Nanobody variants against a gammaproteobacterial response regulatory domain

The target was a response regulatory domain-containing protein from Gammaproteobacteria: MDLKNEKLILVVDDDVDTLEIAALLLSDIGYAVVTAADAQEALEHIDTYPGIDLLFTDLQMPGMLDGYGLISYLRSNGNNVPAILTSGLGRSPNGLPERTIFLSKPYTRGGLVQQIETFVGH

The starting nanobody, numbered sequentially along its chain, was: EVQLVESGGGLVQPGGSLTLSCAASGSSISGYIVAWYRQAPGKKRELVAGINSDRVTTYADSVKGRFTISRDNAKNSVYLQMNSLRAEDTAVYYCAVINFDRIRPGHWGQGTLVTVSS

In silico complex, binder last:
Amino acid sequence: MDLKNEKLILVVDDDVDTLEIAALLLSDIGYAVVTAADAQEALEHIDTYPGIDLLFTDLQMPGMLDGYGLISYLRSNGNNVPAILTSGLGRSPNGLPERTIFLSKPYTRGGLVQQIETFVGH
Amino acid sequence: EVQLVESGGGLVQPGGSLTLSCAASGSSISGYIVAWYRQAPGKKRELVAGINSDRVTTYADSVKGRFTISRDNAKNSVYLQMNSLRAEDTAVYYCAVINFDRIRPGHWGQGTLVTVSS
């Protein structure tokens, strides 16, 4: 099925099983999805897919950059892609980067749809 | 409350095929993401394949090209066609309905054993 809106979401999560399920959920909502298992792969995709409309990243990731760090790095390099930062810890970091919202897990399908549509526009 | 019953497991030779079934009762699964997981001895449960309400699918790299997930909403059932089976596919296979509230399995079946042995 061609998606009703061809918006492209980059999903970043180090838990491969969680990543794949999140990708299925976003596809079910009507988005195109590309996935990354860490910040380095996410940055490579950002270079590869110039039309990424939203970065959807888990906060807790191992490696050089966690989800907050990934978004901050992008902002420091002039990339203003809208971002959703998610976490199961139940609280937002102090001082979110620009064009970033925090989405606490657990979230509903309807709540996720509302947040994405408010942020990227359908 | 949804109840899930897996069936179709058994002993099969390497290179063989099996079809697993996941029959749901108590509630419709047609609007939900359903996934197959497996657990080999001494390993954690891992995702094998998933299918959403629009029949978009995902597969673990280790099974891609060999396994096919499908759903029949009229029968309230999900299937896993397993071809070109290998010894490393030996595991108990579970189906699960994904809990939208937590983006992880919320309801599990009891599992069906698949043994791939020469």

Every structure and outcome described here was computed, and none was measured.

The first design changed binder Asp101 to Glu in CDR3 and was predicted to be tolerated, with no real gain. Both residues made a backbone-to-backbone hydrogen bond with target Tyr107, and the longer glutamate also rested against Thr108. The starting design remained the reference, the best so far and the basis for further mutations.

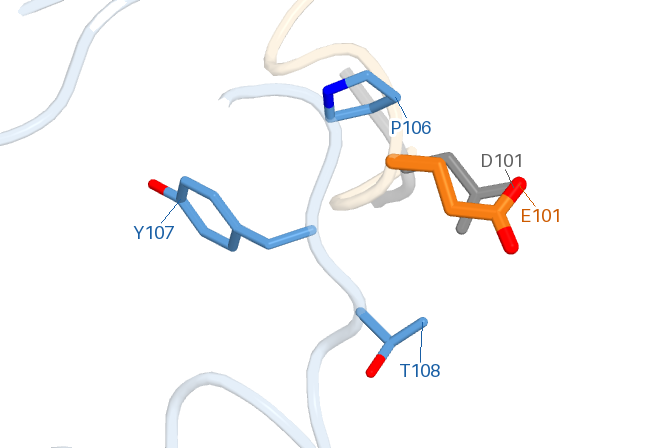
Asp101 to Glu, with the old side chain gray, the new one orange, and target Pro106, Tyr107 and Thr108 blue. These views use one predicted model apiece and draw its polar contacts as dashes; the description keeps to bonds found in a majority of the models.

Ser53 to Lys in CDR2, with Arg102 to Lys in CDR3, was predicted to diminish binding. The serine had hydrogen-bonded to target Asp28, and the arginine had lain against target Pro106. The variant could not be placed reliably, and neither mutation could be singled out.

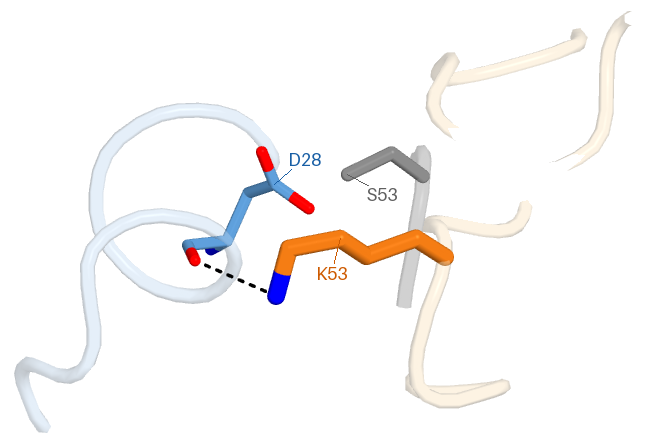
Ser53 to Lys beside target Asp28.

With Ile33 to Leu in CDR1, predicted affinity fell. Isoleucine had nestled against the target's helical Leu24 and Leu25, whereas leucine gave no dependable binding geometry. Since the two are isomers, shape probably mattered as well as hydrophobicity.

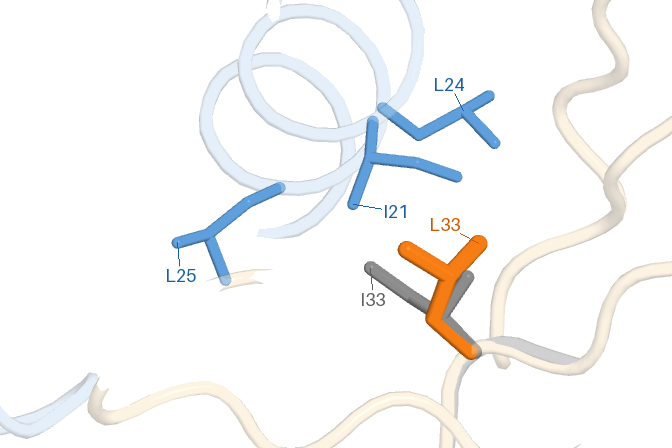
Ile33 to Leu, overlaid on the reference pose, near target Leu24 and Leu25.

Phe100 to Gln in CDR3 improved the modelled interface and entered the reference. The ring had leaned on target Leu25, while glutamine only grazed Arg109, and binder Thr58 gained packing against target Glu20. Giving up a hydrophobic contact may have let the nanobody settle more favorably.

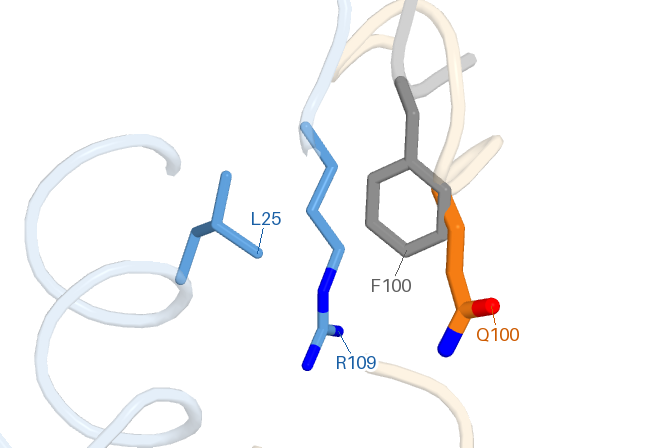
Phe100 to Gln with target Leu25 and Arg109.

Asp101 to Glu was tried on this background, and predicted affinity rose, so it was kept. Aspartate had by now only skimmed target Tyr107, Thr108 and Arg109. Glutamate packed against and hydrogen-bonded to Thr108, its backbone paired with that of Arg109, and binder Gln100 reached target Leu25. The mutation's value evidently depended on its neighbor.

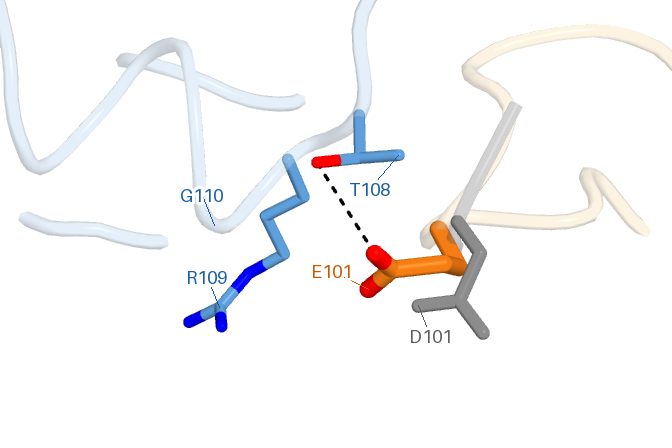
Asp101 to Glu with target Thr108, Arg109 and Gly110.

Combining Asn52 to Arg in CDR2 with Ile103 to Trp in CDR3 was predicted to be severely damaging. Asparagine had hydrogen-bonded to target Asp28 and the Leu24 backbone, while isoleucine had fitted against target Leu25, Tyr107 and Arg109. No convincing complex emerged, perhaps because one or both replacements were too bulky.

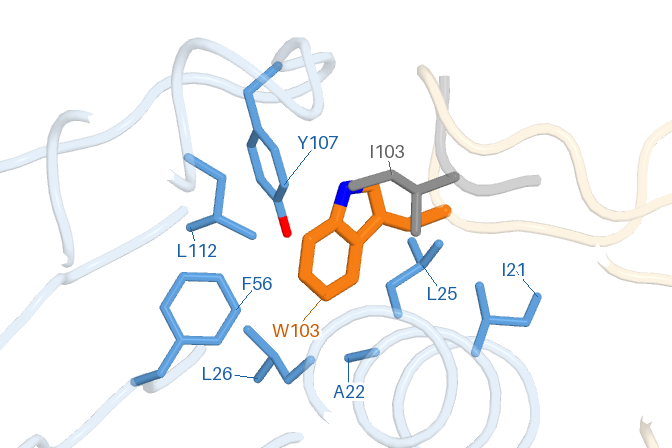
Ile103 to Trp among target Ile21, Leu25, Tyr107 and Leu112.

Glu101 to Trp made the modelled interface deteriorate sharply, leaving the nanobody's position uncertain. A large indole probably could not reproduce glutamate's fit and hydrogen bonding along target Thr108 and Arg109.

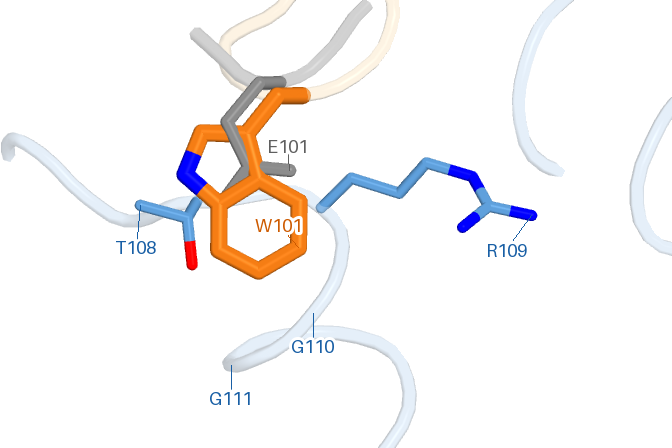
Glu101 to Trp, overlaid on the reference pose, near target Thr108 and Arg109.

Predicted affinity fell steeply with Ile98 to Leu in CDR3. Leucine still met target Ile21, but binder Ser53 lost its backbone hydrogen bond to target Asp28, and binder Gln100 lost its packing against target Leu25. Moving one methyl branch apparently disturbed contacts in two loops.

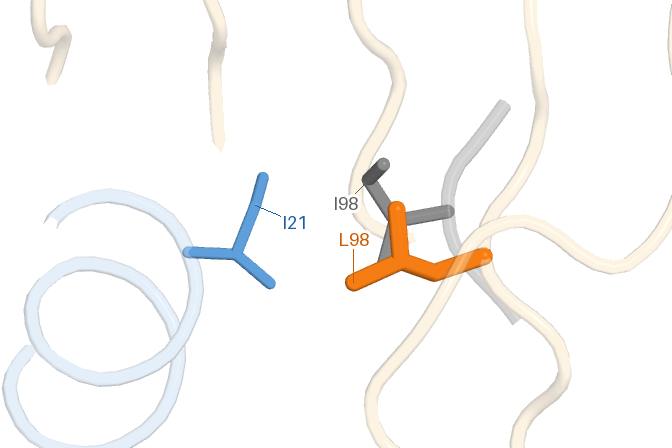
Ile98 to Leu beside target Ile21.

Asp54 to Arg in CDR2, paired with Gln100 to Ser, was predicted to diminish binding. Aspartate had sat near the similarly charged target Asp28, but the nanobody now adopted a different pose, with arginine forming a salt bridge to target Asp17. Serine made no lasting contact in place of glutamine's with target Leu25. The new salt bridge was seemingly insufficient compensation.

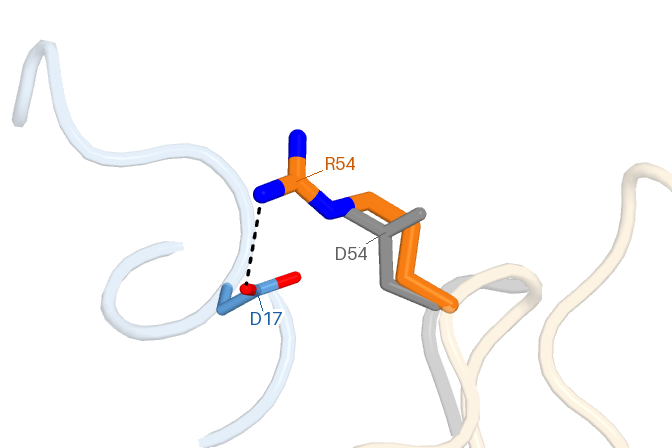
Asp54 to Arg near target Asp17, with the old binder superimposed on the new pose.

Ile33 to Val, together with Gly50 to Asn in CDR2, was predicted to be highly damaging. No trustworthy pose resulted. Valine may have covered target Leu24 and Leu25 less fully, or asparagine may have crowded the spot where glycine had just brushed Leu24.

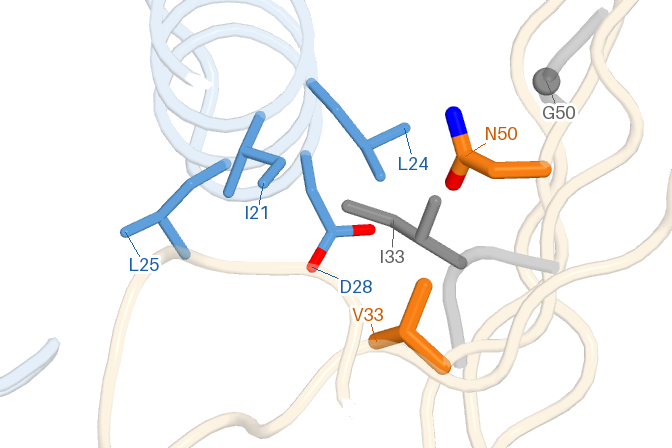
Ile33 to Val and Gly50 to Asn with target Leu24 and Leu25.

The modelled interface deteriorated greatly with Gly50 to Thr and Ile103 to Asn, and its arrangement became unclear. Threonine added bulk near target Leu24, while asparagine put a polar amide where isoleucine had met target Leu25, Tyr107 and Arg109. Either could have been responsible.

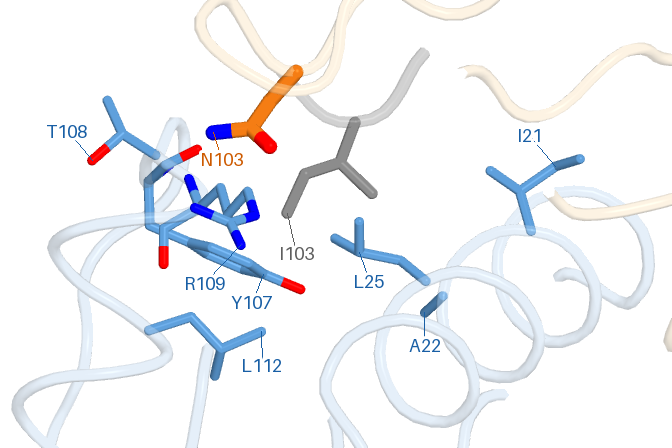
Ile103 to Asn, overlaid on the reference pose, near target Leu25, Tyr107 and Arg109.

Ile33 to Tyr with Ser53 to Thr caused a large fall in predicted affinity, and no binding mode stood out. Tyrosine may have been too big for target Leu24 and Leu25, and threonine's extra methyl may have upset the hydrogen bonds that serine had made to target Asp28.

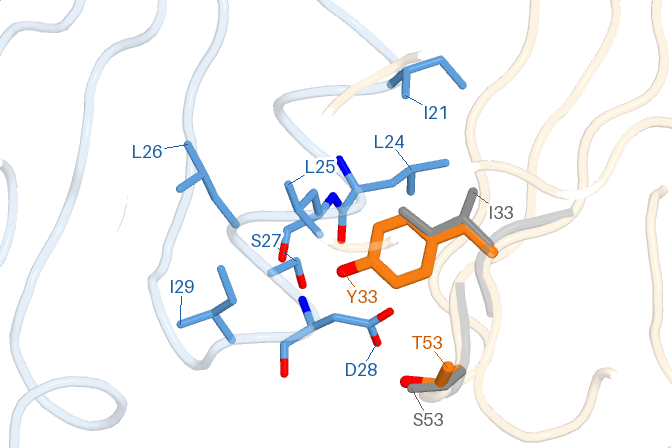
Ile33 to Tyr and Ser53 to Thr, overlaid on the reference pose, near target Leu24, Leu25 and Asp28.

Thr58 to Ile in CDR2, alongside Gln100 to Tyr, was predicted to diminish binding drastically. Isoleucine lacked the hydroxyl that had bonded to target Glu20, and tyrosine returned a ring to the position facing target Leu25. Without a reliable structure, both explanations stayed tentative.

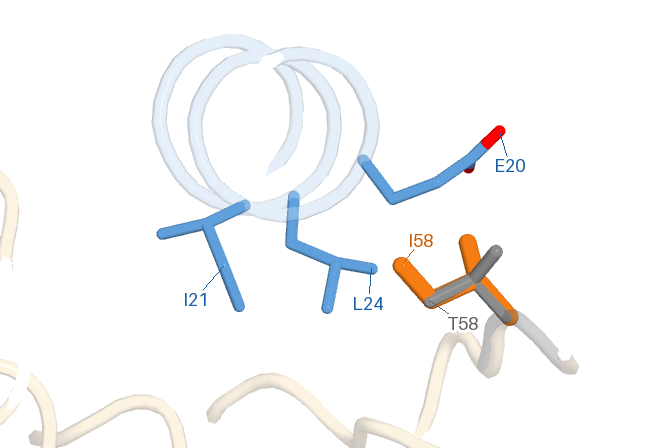
Thr58 to Ile, overlaid on the reference pose, near target Glu20 and Leu24.

Pairing Ser53 to Arg with Gln100 to Tyr was predicted to be very damaging and left the docking unresolved. Arginine might seem a natural partner for target Asp28, but serine's short-range hydrogen bonds possibly suited it better. The tyrosine near target Leu25 could equally have been at fault.

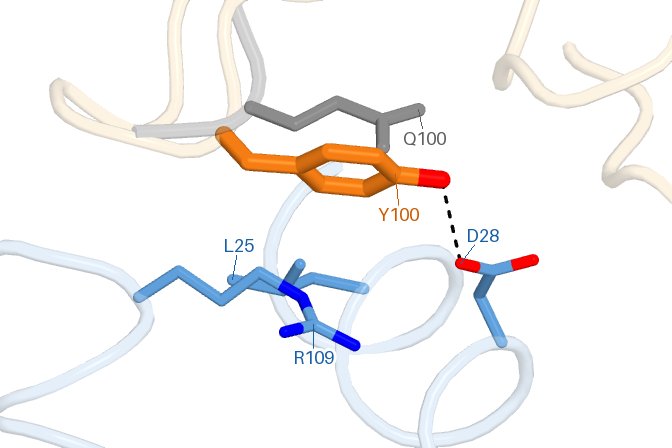
Gln100 to Tyr with target Leu25, Asp28 and Arg109.

With Val56 to Thr in CDR2, predicted affinity fell sharply. Valine had rested on target Leu24, and the variant found no well-defined placement. These side chains are similar in shape, which suggested that a hydroxyl was unwelcome beside that leucine.

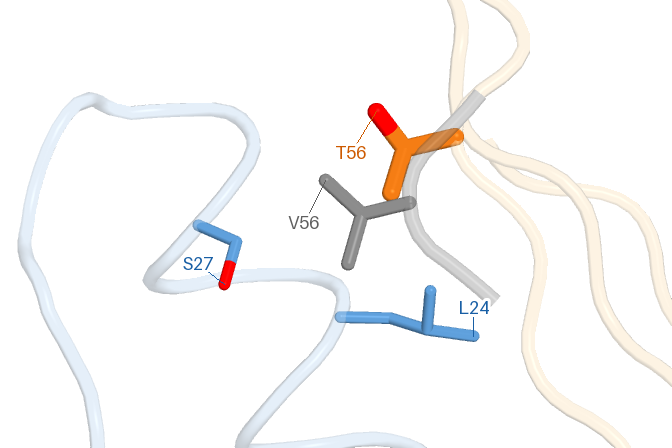
Val56 to Thr with target Leu24 and Ser27.

Ile33 to Glu plus Val56 to Pro made the modelled interface deteriorate severely, with no credible pose remaining. Both original residues had covered target Leu24, and isoleucine also Leu25. Burying a charge there would be costly, and proline may have distorted the CDR2 backbone.

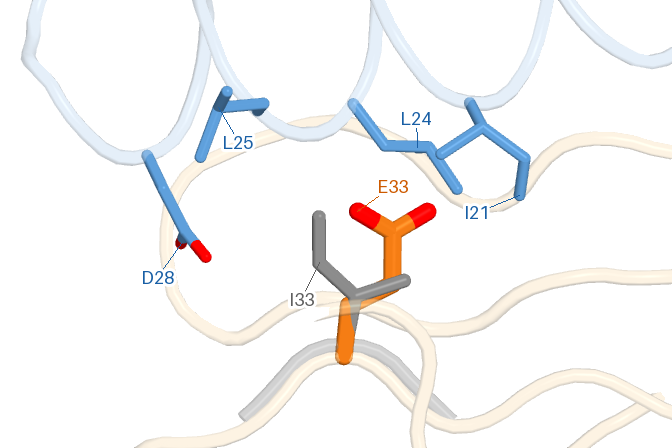
Ile33 to Glu, overlaid on the reference pose, near target Leu24 and Leu25.

Asn52 to His with Glu101 to Gln was predicted to diminish binding greatly. The complex was too uncertain to show why. Histidine may have missed asparagine's hydrogen bonds to target Leu24 and Asp28, or glutamine may have partnered target Thr108 less well.

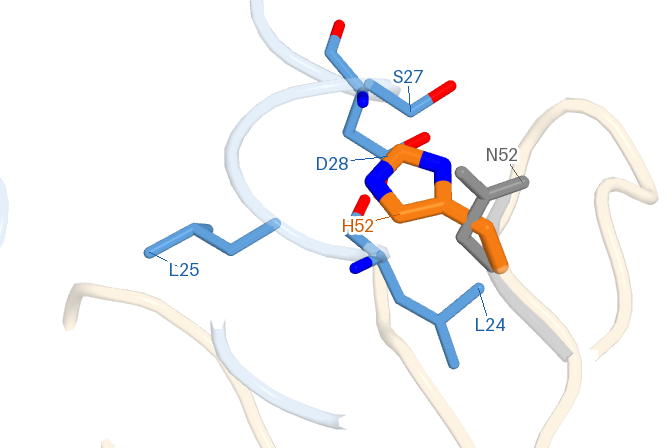
Asn52 to His, overlaid on the reference pose, near target Leu24 and Asp28.

Asp54 to Arg, now with Asn99 to Asp in CDR3, was predicted to be advantageous, and both joined the reference. In place of an acid near target Asp28, arginine packed against that residue and formed hydrogen bonds involving each partner's backbone. Binder position 99 had no persistent target contact before or after. Relief of charge repulsion was a plausible reason, though neither mutation was tested alone.

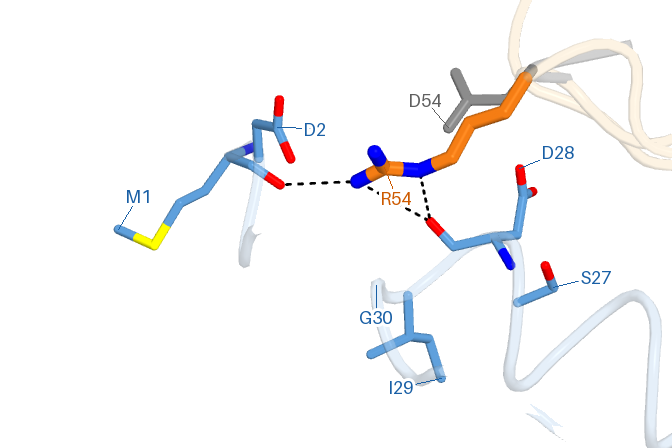
Asp54 to Arg with target Ser27, Asp28, Ile29 and Gly30.

Tyr32 to Asp in CDR1, with Val56 to Ile, was predicted to boost binding, and both were retained. Neither residue at position 32 engaged the target steadily, while position 56 shifted its packing from target Leu24 to Ser27. Binder Ile33 gained contact with target Asp28, and binder Asn52 and Arg54 gained hydrogen bonds to target Ser27 and the Ile29 backbone, respectively. Together the mutations seemed to seat these loops more closely at the helix end.

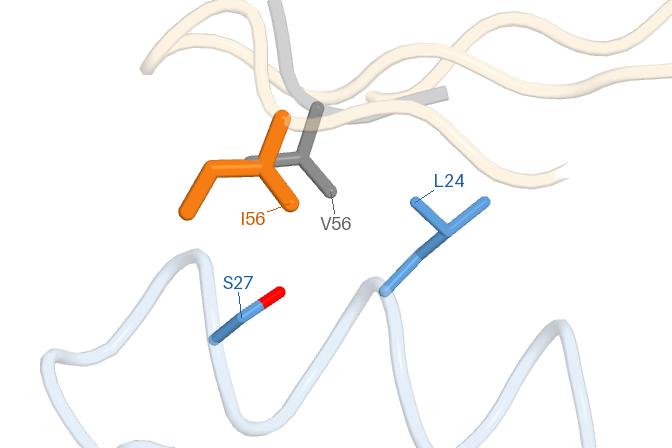
Val56 to Ile with target Leu24 and Ser27.

This design was the best overall, with predicted affinity far above that of the start. It carried Tyr32 to Asp, Asp54 to Arg, Val56 to Ile, Asn99 to Asp, Phe100 to Gln and Asp101 to Glu: EVQLVESGGGLVQPGGSLTLSCAASGSSISGDIVAWYRQAPGKKRELVAGINSRRITTYADSVKGRFTISRDNAKNSVYLQMNSLRAEDTAVYYCAVIDQERIRPGHWGQGTLVTVSS

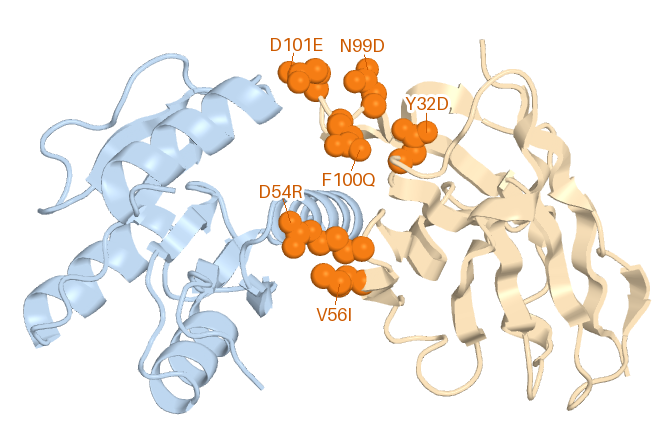
The final complex, with the target pale blue, the binder pale orange and side chains differing from the start as orange spheres.

The predictions favored closely fitted aliphatic side chains over the target's helical Ile21, Leu24 and Leu25. The binder supplied Ile33, Ile98 and Ile103, supported by the unvaried framework Leu47, and even leucine was a poor substitute at 33 or 98. Binder position 56 did best with a branched nonpolar residue, and position 50 with glycine, although that was varied only in paired mutations.

Around this core, the models favored compact hydrogen-bonding residues: binder Asn52 and Ser53 near target Asp28, and binder Thr58 at target Glu20. Binder Arg54 suited the helix end when accompanied by Asp99 and Gln100. In CDR3, glutamine was preferred to phenylalanine at 100 and, with it, glutamate at 101 beside target Thr108 and Arg109. The predictions argued against polar groups in the hydrophobic core, aromatic rings at binder positions 100 and 101 and, on the weaker evidence of paired mutations, larger side chains at 50, 52, 53 and 103.